# Design review: a minibinder for a Mesomycoplasma NifU domain protein

The target is the NIF system FeS cluster assembly NifU N-terminal domain-containing protein from Mesomycoplasma.

Target sequence: MYKDFSKRRDIILSSNKKFNEKKRICLTKNSQINENCDDRASLDLEIFEKKIEKIQFCASGCSLLIASCYLFEKILIKKTINQVKILLDKYEKMINFQEIIPELDSLNALVMVKNHPNRLVCVNIPVKLLKNQLGNYEKNQN

Its binding site is mostly helical, with contributions from loops, and the binder has 80 residues.

Starting binder sequence: SDALYRGADPELRRLLRRFERRFDVLFQLFEEEGGETPEDFLEFLEYVIEGEYFRQLSEEEQREIREMRDAVRRFLRENQ

In silico complex, binder last:
Amino acid sequence: MYKDFSKRRDIILSSNKKFNEKKRICLTKNSQINENCDDRASLDLEIFEKKIEKIQFCASGCSLLIASCYLFEKILIKKTINQVKILLDKYEKMINFQEIIPELDSLNALVMVKNHPNRLVCVNIPVKLLKNQLGNYEKNQN
Amino acid sequence: SDALYRGADPELRRLLRRFERRFDVLFQLFEEEGGETPEDFLEFLEYVIEGEYFRQLSEEEQREIREMRDAVRRFLRENQ
């Protein structure tokens, strides 16, 4: 088990602080909502030359949702689409197996979220938004 | 959740309401990690105080969190 609760708490708290320090305006109207709580998020994604050129989440809700949004922005900027898909698969494995995956860097702060089943929906909201927009991007590559 | 409030006397409840309003993300994280009792909350606050997030807070914020921790300690000591 990731044994340093203080380190994970520090990452989650700092991510929330940094996320909320800047006003965020997102133009995308498609949002994901967790009906079991007041979680909602949307994503503005710009891809140029098959790389993430800009990535910005707008979100409100639980601290784990906010932390996941912020940490995805940090890790995915300038990644290729294929790298993003690999990182998303690793994220799902980290959560499902509760196992640290080094490539996920600070996202590993969420490794124990499965112990709180009510929060699994929250931390998967950014994944759903990313997969939806990546799918739309690939459809438009004709 | 109101589990922590149910475990507290009226004085601690007043302090908890003020703390929750002031430090909503800390309180939210406590609940998200499954915290329920004043003992859980004391342990949570002790871990926060030892961390790097706390060291980056203002002196006023640091004092407020320590004061909340001390209030929980007093409550637990008086209700042994």

On the target, the site includes a helical stretch from Phe5 to Lys18, along with Cys62, Ser63, Leu64, His116 and Arg119. The binder faces it with helices 3, 4 and 5. All structures and outcomes here are a model's predictions, not laboratory measurements. Each round makes one or more swaps in the parent sequence, the best binder so far, and is judged against it.

## Round 1: p.Glu33Gln/p.Phe44Tyr/p.Glu52His

Binder Glu33 forms a salt bridge with target Arg9, binder Phe44 rests against that arginine, and binder Glu52 has a backbone hydrogen bond to target Asp10. Predicted binding is much weaker, and the parent sequence stays. The variant cannot be placed reliably. Losing the charge pair is a plausible cause, but the swaps are not separated.

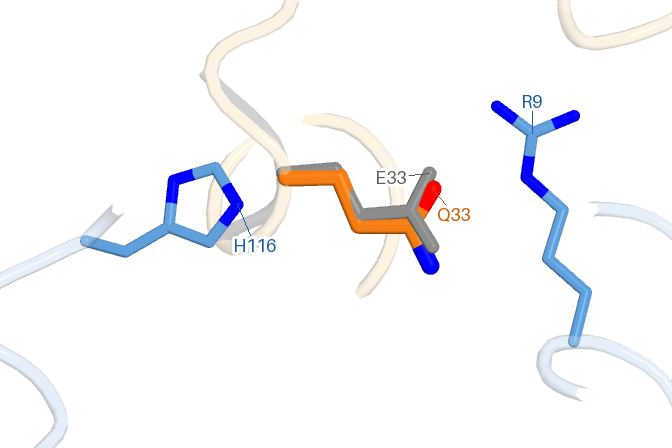
Binder p.Glu33Gln, overlaid on the parent's pose near target Arg9 and His116, with the old side chain gray, the new one orange and target residues blue. Dashes in these pictures mark polar contacts in a single prediction; the description keeps to bonds found in a majority of the models.

## Round 2: p.Gln28Trp/p.Glu33Tyr

In binder helix 3, Gln28 touches target Cys62 and Glu33 pairs with target Arg9. With both made aromatic, predicted binding is weaker, and neither swap is kept. No dependable pose emerges, so added bulk and the missing acid remain only possible explanations.

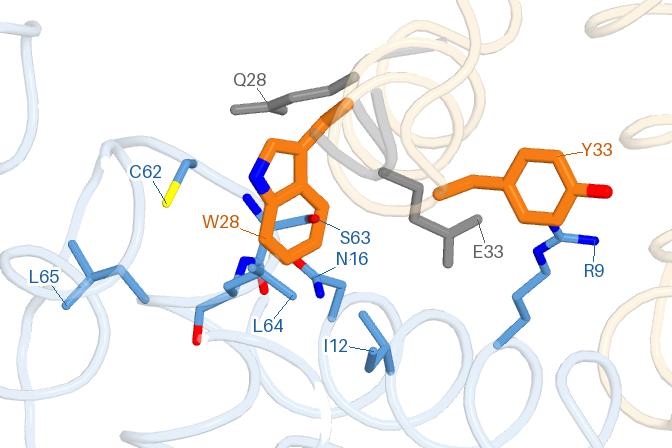
Binder p.Gln28Trp/p.Glu33Tyr, overlaid on the parent's pose near target Arg9, Cys62 and Ser63.

## Round 3: p.Tyr53Gln

Tyr53, in binder helix 5, lies against target Asp10 and Leu13, with a backbone hydrogen bond to the former. The swap makes predicted binding much weaker and is dropped. The binder's placement becomes uncertain. Glutamine offers the same backbone, so the ring's contacts are probably what it fails to replace.

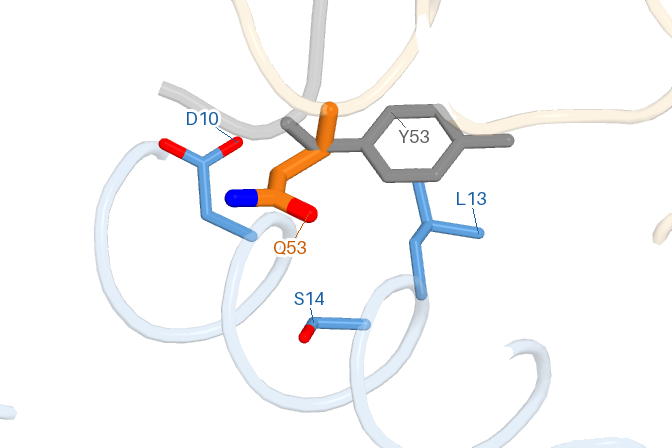
Binder p.Tyr53Gln beside target Asp10, Leu13 and Ser14.

## Round 4: p.Tyr47Thr

Tyr47, in binder helix 4, leans on target Arg9. Predicted binding is about the same, so the parent sequence stands. Threonine hydrogen-bonds to the arginine, which may make up for the lost ring.

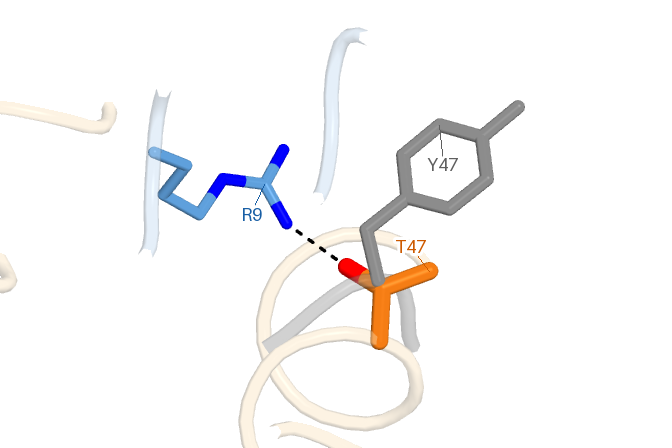
Binder p.Tyr47Thr beside target Arg9.

## Round 5: p.Glu32Lys/p.Glu43Tyr/p.Tyr53Asn

Binder Glu32 touches target Cys62 and Arg119 and hydrogen-bonds to target Ser63 and, through the backbone, His116. Binder Glu43 grazes target Arg9, while binder Tyr53 covers target Asp10 and Leu13. Predicted binding is far weaker, and the set is discarded. There is no trustworthy pose. Round 3 makes the lost ring a suspect, and lysine near target Arg119 could add repulsion.

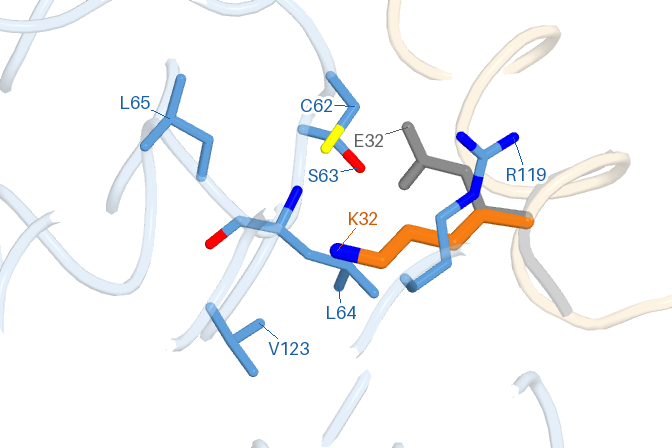
Binder p.Glu32Lys, overlaid on the parent's pose near target Ser63, Leu64 and Arg119.

## Round 6: p.Gln28Trp/p.Glu52Arg

Binder Gln28 meets target Cys62, and binder Glu52 makes its backbone bond to target Asp10. The pair gives weaker predicted binding and is not retained. The complex is too uncertain to read. Tryptophan at binder position 28 also features in round 2, which suggests crowding without isolating it.

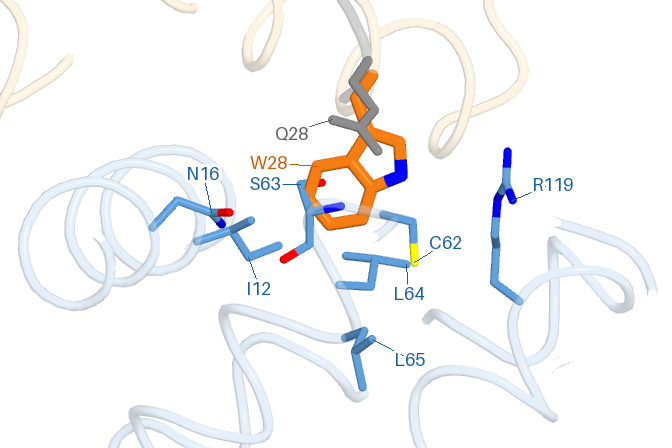
Binder p.Gln28Trp, overlaid on the parent's pose near target Asn16, Cys62 and Ser63.

## Round 7: p.Tyr47Lys/p.Gly51Arg/p.Tyr53Phe

Binder Tyr47 contacts target Arg9, binder loop residue Gly51 skims target Ser6 and Asp10, and binder Tyr53 sits on target Asp10 and Leu13. Predicted binding is much weaker, leaving the parent sequence in place. No reliable arrangement is found. New positive charges near target Arg9 may be responsible, so this says little about phenylalanine itself.

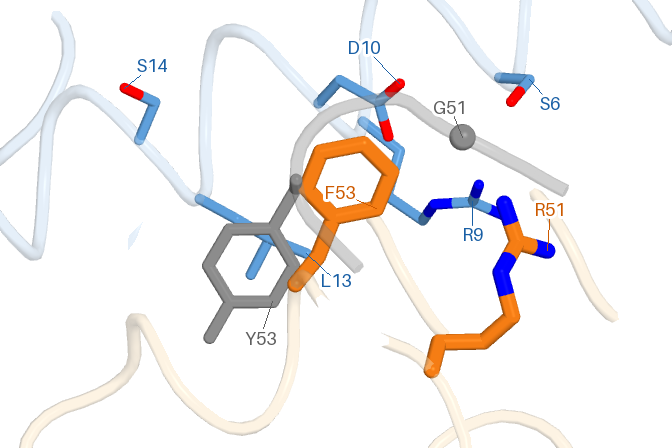
Binder p.Gly51Arg/p.Tyr53Phe near target Ser6, Arg9, Asp10 and Leu13.

## Round 8: p.Phe44Met/p.Tyr47Asp/p.Glu52Lys

Binder Phe44 and Tyr47 both press against target Arg9, and binder Glu52 has the backbone bond to target Asp10. Predicted binding is stronger, and this variant becomes the parent sequence.

Binder Met44 and Lys52 preserve their predecessors' contacts, while binder Asp47 adds a salt bridge to target Arg9 and a hydrogen bond to target Ser6. A carboxylate suits both partners and is the likeliest contributor, though the swaps share the credit. In binder helix 3, Gln28 and Leu29 gain contact with target Ser63, as Leu26 eases off target Leu13 and Leu29 off target Arg9.

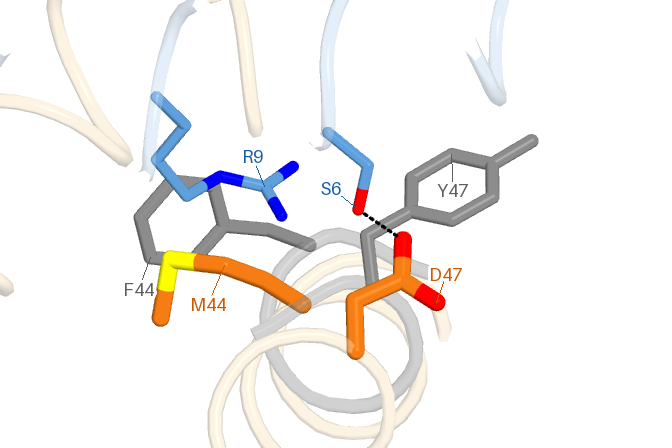
Binder p.Phe44Met/p.Tyr47Asp beside target Ser6 and Arg9.

## Round 9: p.Leu26Phe/p.Gln56His

Binder Leu26 only brushes target Leu13, as binder Gln56 does target Ser14 and Lys17. Predicted binding turns much weaker, and both swaps are dropped. The variant has no dependable pose, and such marginal original contacts do not explain so large a loss.

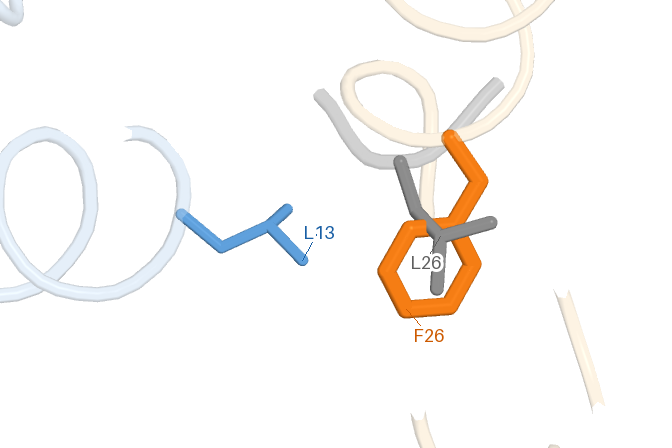
Binder p.Leu26Phe, overlaid on the parent's pose near target Leu13.

## Round 10: p.Val25Phe

Val25, in binder helix 3, nestles against target Leu13 and Asn16. With phenylalanine, predicted binding is far weaker, so valine stays. The binder can no longer be placed with confidence, perhaps because the ring is too large for the space valine fills.

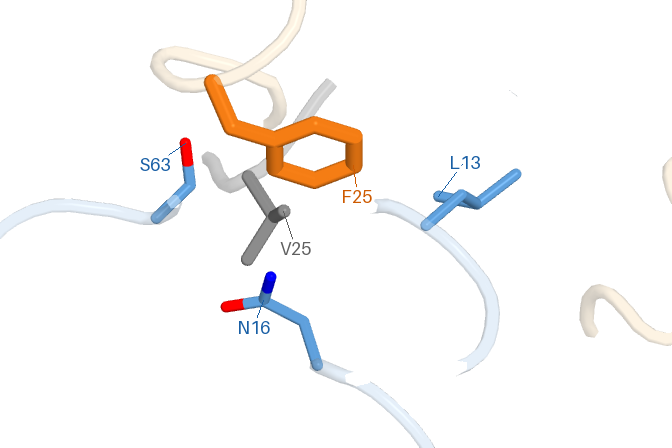
Binder p.Val25Phe near target Leu13, Asn16 and Ser63.

## Round 11: p.Leu26Ile/p.Lys52Glu

Binder Leu26 lightly touches target Leu13, and binder Lys52, here returned to its starting identity, has a backbone bond to target Asp10. The result is stronger predicted binding, and both swaps join the parent sequence.

Both positions keep their contacts, and binder Leu29 loses touch with target Ser63, so the contacts do not explain the gain. Glutamate may better complement a site rich in basic residues, but isoleucine could also contribute.

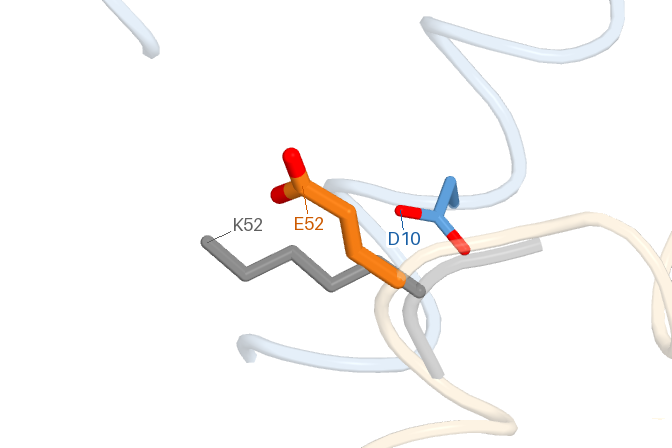
Binder p.Lys52Glu beside target Asp10.

## Round 12: p.Glu32Asn

Binder Glu32 now touches target Leu64, forms a salt bridge with target Arg119, and hydrogen-bonds to target Ser63 and, through the backbone, His116. Predicted binding is essentially unchanged, and glutamate stays. Asparagine keeps the backbone bond and hydrogen-bonds to target Arg119, while binder Gln28 gains a bond to target Ser63. The salt bridge appears replaceable.

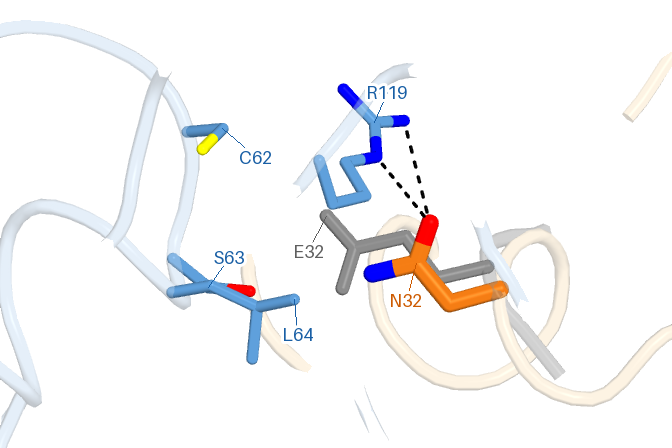
Binder p.Glu32Asn among target Cys62, Ser63, Leu64 and Arg119.

## Round 13: p.Gln28Asn/p.Asp47Glu/p.Leu57Ala

Binder Gln28 bonds to the backbone of target Ser63, binder Asp47 engages target Ser6 and Arg9, and binder loop residue Leu57 rests on target Lys17. Predicted binding holds about level, and the set is not adopted.

Binder Glu47 keeps the salt bridge and touches target Ser6 without the hydrogen bond. Binder Asn28 and Ala57 scarcely reach their partners, but a new salt bridge from binder Glu61 to target Lys17 may compensate.

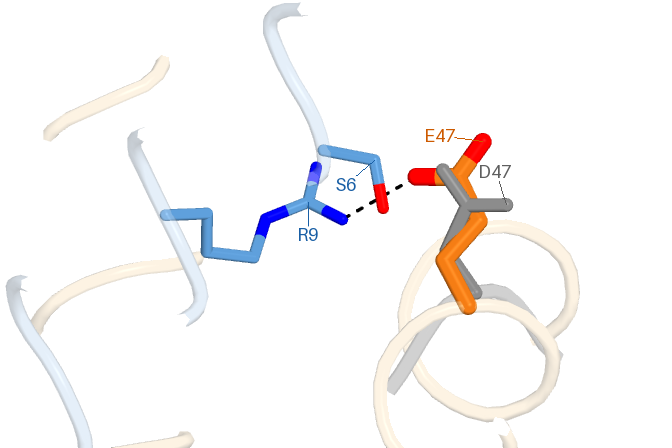
Binder p.Asp47Glu beside target Ser6 and Arg9.

## Round 14: p.Asp47Leu

Binder Asp47 hydrogen-bonds to target Ser6 and pairs with target Arg9. Leucine gives much weaker predicted binding and is rejected. It makes only glancing contact with either residue. Being similar in size but nonpolar, it points to the carboxylate's interactions as what matters in this parent sequence.

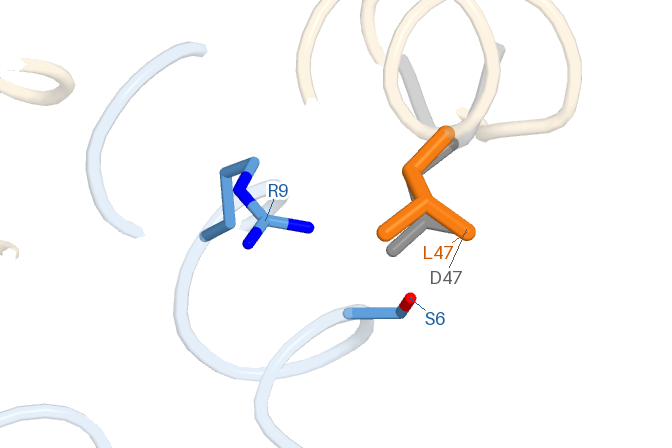
Binder p.Asp47Leu beside target Ser6 and Arg9.

## Round 15: p.Glu32Leu/p.Met44Arg/p.Leu57Phe

Binder Glu32 contacts target Ser63, Leu64, His116 and Arg119, while binder Met44 and Leu57 lie on target Arg9 and Lys17, respectively. Predicted binding is weaker, and the parent sequence is retained.

The binder shifts, bringing its Leu32 to target Leu64, Val113 and Asn115, its Arg44 to target Phe5, and its Phe57 to target Leu13. Binder Asp24 and Val25 take over from Gln28 in bonding to target Ser63. Binder Glu33 loses its bridge to target Arg9, and binder Asp47 its bond to target Ser6. Repulsion between the new arginine and target Arg9 could drive the move, though no swap is isolated.

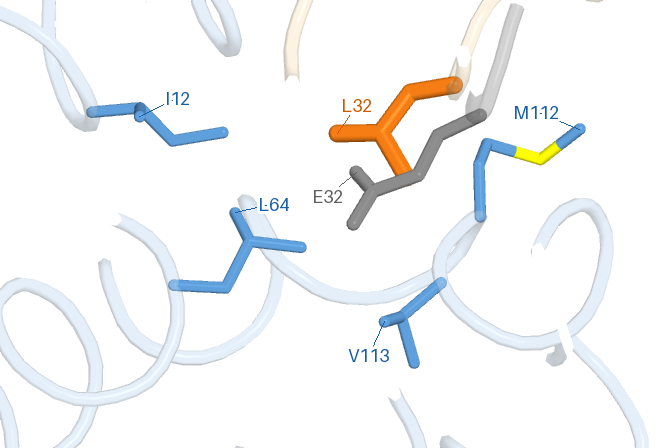
Binder p.Glu32Leu near target Ile12, Leu64, Met112 and Val113, with the parent overlaid on the new pose.

## Round 16: p.Gln28Arg/p.Met44Phe/p.Gln56Ala

Binder Gln28 bonds to target Ser63, binder Met44 contacts target Arg9, and binder Gln56 skirts target Ser14, Lys17 and Lys18. There is little change in predicted binding, and nothing carries forward. Binder Arg28 and Ala56 make only faint contacts, while binder Phe44 and Asp47 both lie against target Arg9. That packing may offset the lost hydrogen bond.

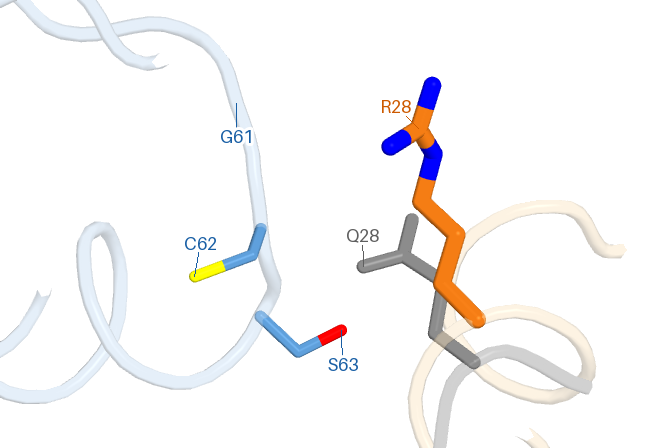
Binder p.Gln28Arg near target Gly61, Cys62 and Ser63.

## Round 17: p.Glu32Leu

Binder Glu32 makes polar contacts with target Ser63, His116 and Arg119 while touching target Leu64. Predicted binding is stronger, and leucine enters the parent sequence.

It gives up the side-chain bonds, settles against target Leu64 and His116, and keeps the backbone bond to the latter. Binder Gln28 and Gln56 gain hydrogen bonds to target Ser63 and Lys17, respectively, and binder Glu33 adds packing against target Arg9. Leucine probably fills this spot without the cost of stripping water from a charge. The loss in round 15 therefore seems to depend on the accompanying swaps.

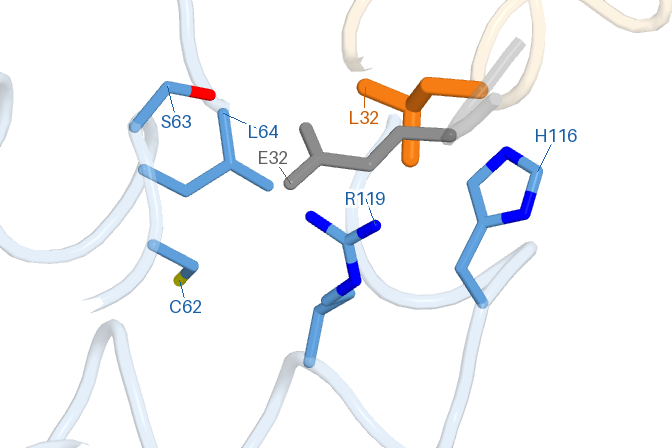
Binder p.Glu32Leu among target Ser63, Leu64, His116 and Arg119.

## Round 18: p.Leu29Tyr

Leu29, in binder helix 3, fits against target Arg9, Ile12 and Leu13. Predicted binding becomes much weaker, and leucine stays. Tyrosine keeps the first two partners but loses target Leu13, and binder Gln28 loses a bond to target Ser63. The longer, flat side chain likely fits this patch poorly.

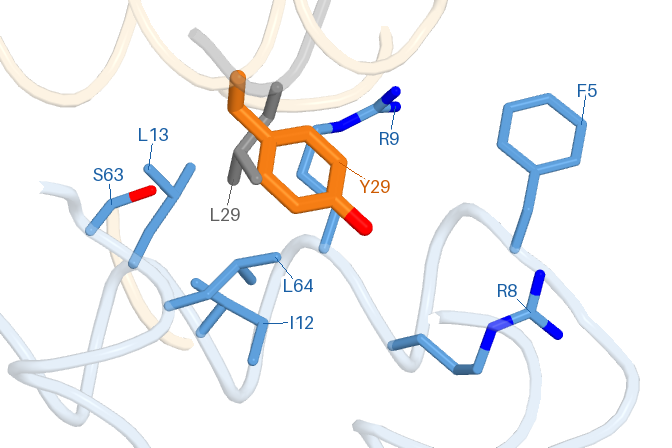
Binder p.Leu29Tyr near target Arg9, Ile12, Leu13 and Ser63.

## The resulting design: p.Leu26Ile/p.Glu32Leu/p.Phe44Met/p.Tyr47Asp

The best design overall comes from round 17 and builds on rounds 8 and 11, with binder position 52 back at glutamate. Its predicted binding is much stronger than that of the starting binder, and its interface is modelled with confidence.

Final binder sequence: SDALYRGADPELRRLLRRFERRFDVIFQLFELEGGETPEDFLEMLEDVIEGEYFRQLSEEEQREIREMRDAVRRFLRENQ

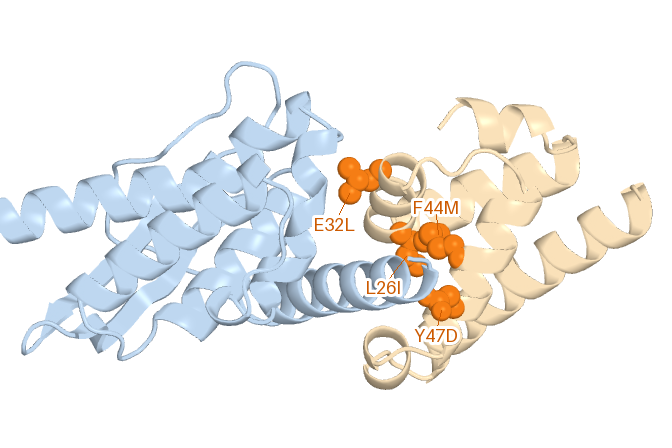
The final complex, with the target pale blue, the binder pale orange and side chains that differ from the start as orange spheres.

## What this target wants from a binder

The predictions favor surrounding target Arg9 with acids and nonpolar packing. On the binder, that means Glu33, aspartate or possibly glutamate at 47, and methionine or phenylalanine at 44. They also favor covering target Leu13 with the binder's aliphatic Val25, Leu29 and Val48 and the ring of its Tyr53.

Beside target Leu64 and His116, leucine at binder position 32 is preferred even to a glutamate that forms a salt bridge. Binder Glu52 and Tyr53 hold target Asp10 through backbone bonds, and Glu52 is favored together with Ile26. Binder Gln28 at target Ser63, and binder Gln56 and Leu57 at target Lys17, appear more tolerant of change.

The predictions argue most clearly against aromatic bulk at binder positions 25 and 29, glutamine in place of the ring at 53, and leucine in place of the acid at 47. Combined swaps suggest, less firmly, avoiding tryptophan at binder position 28, loss of the acid at 33, and positive charges facing target Arg9.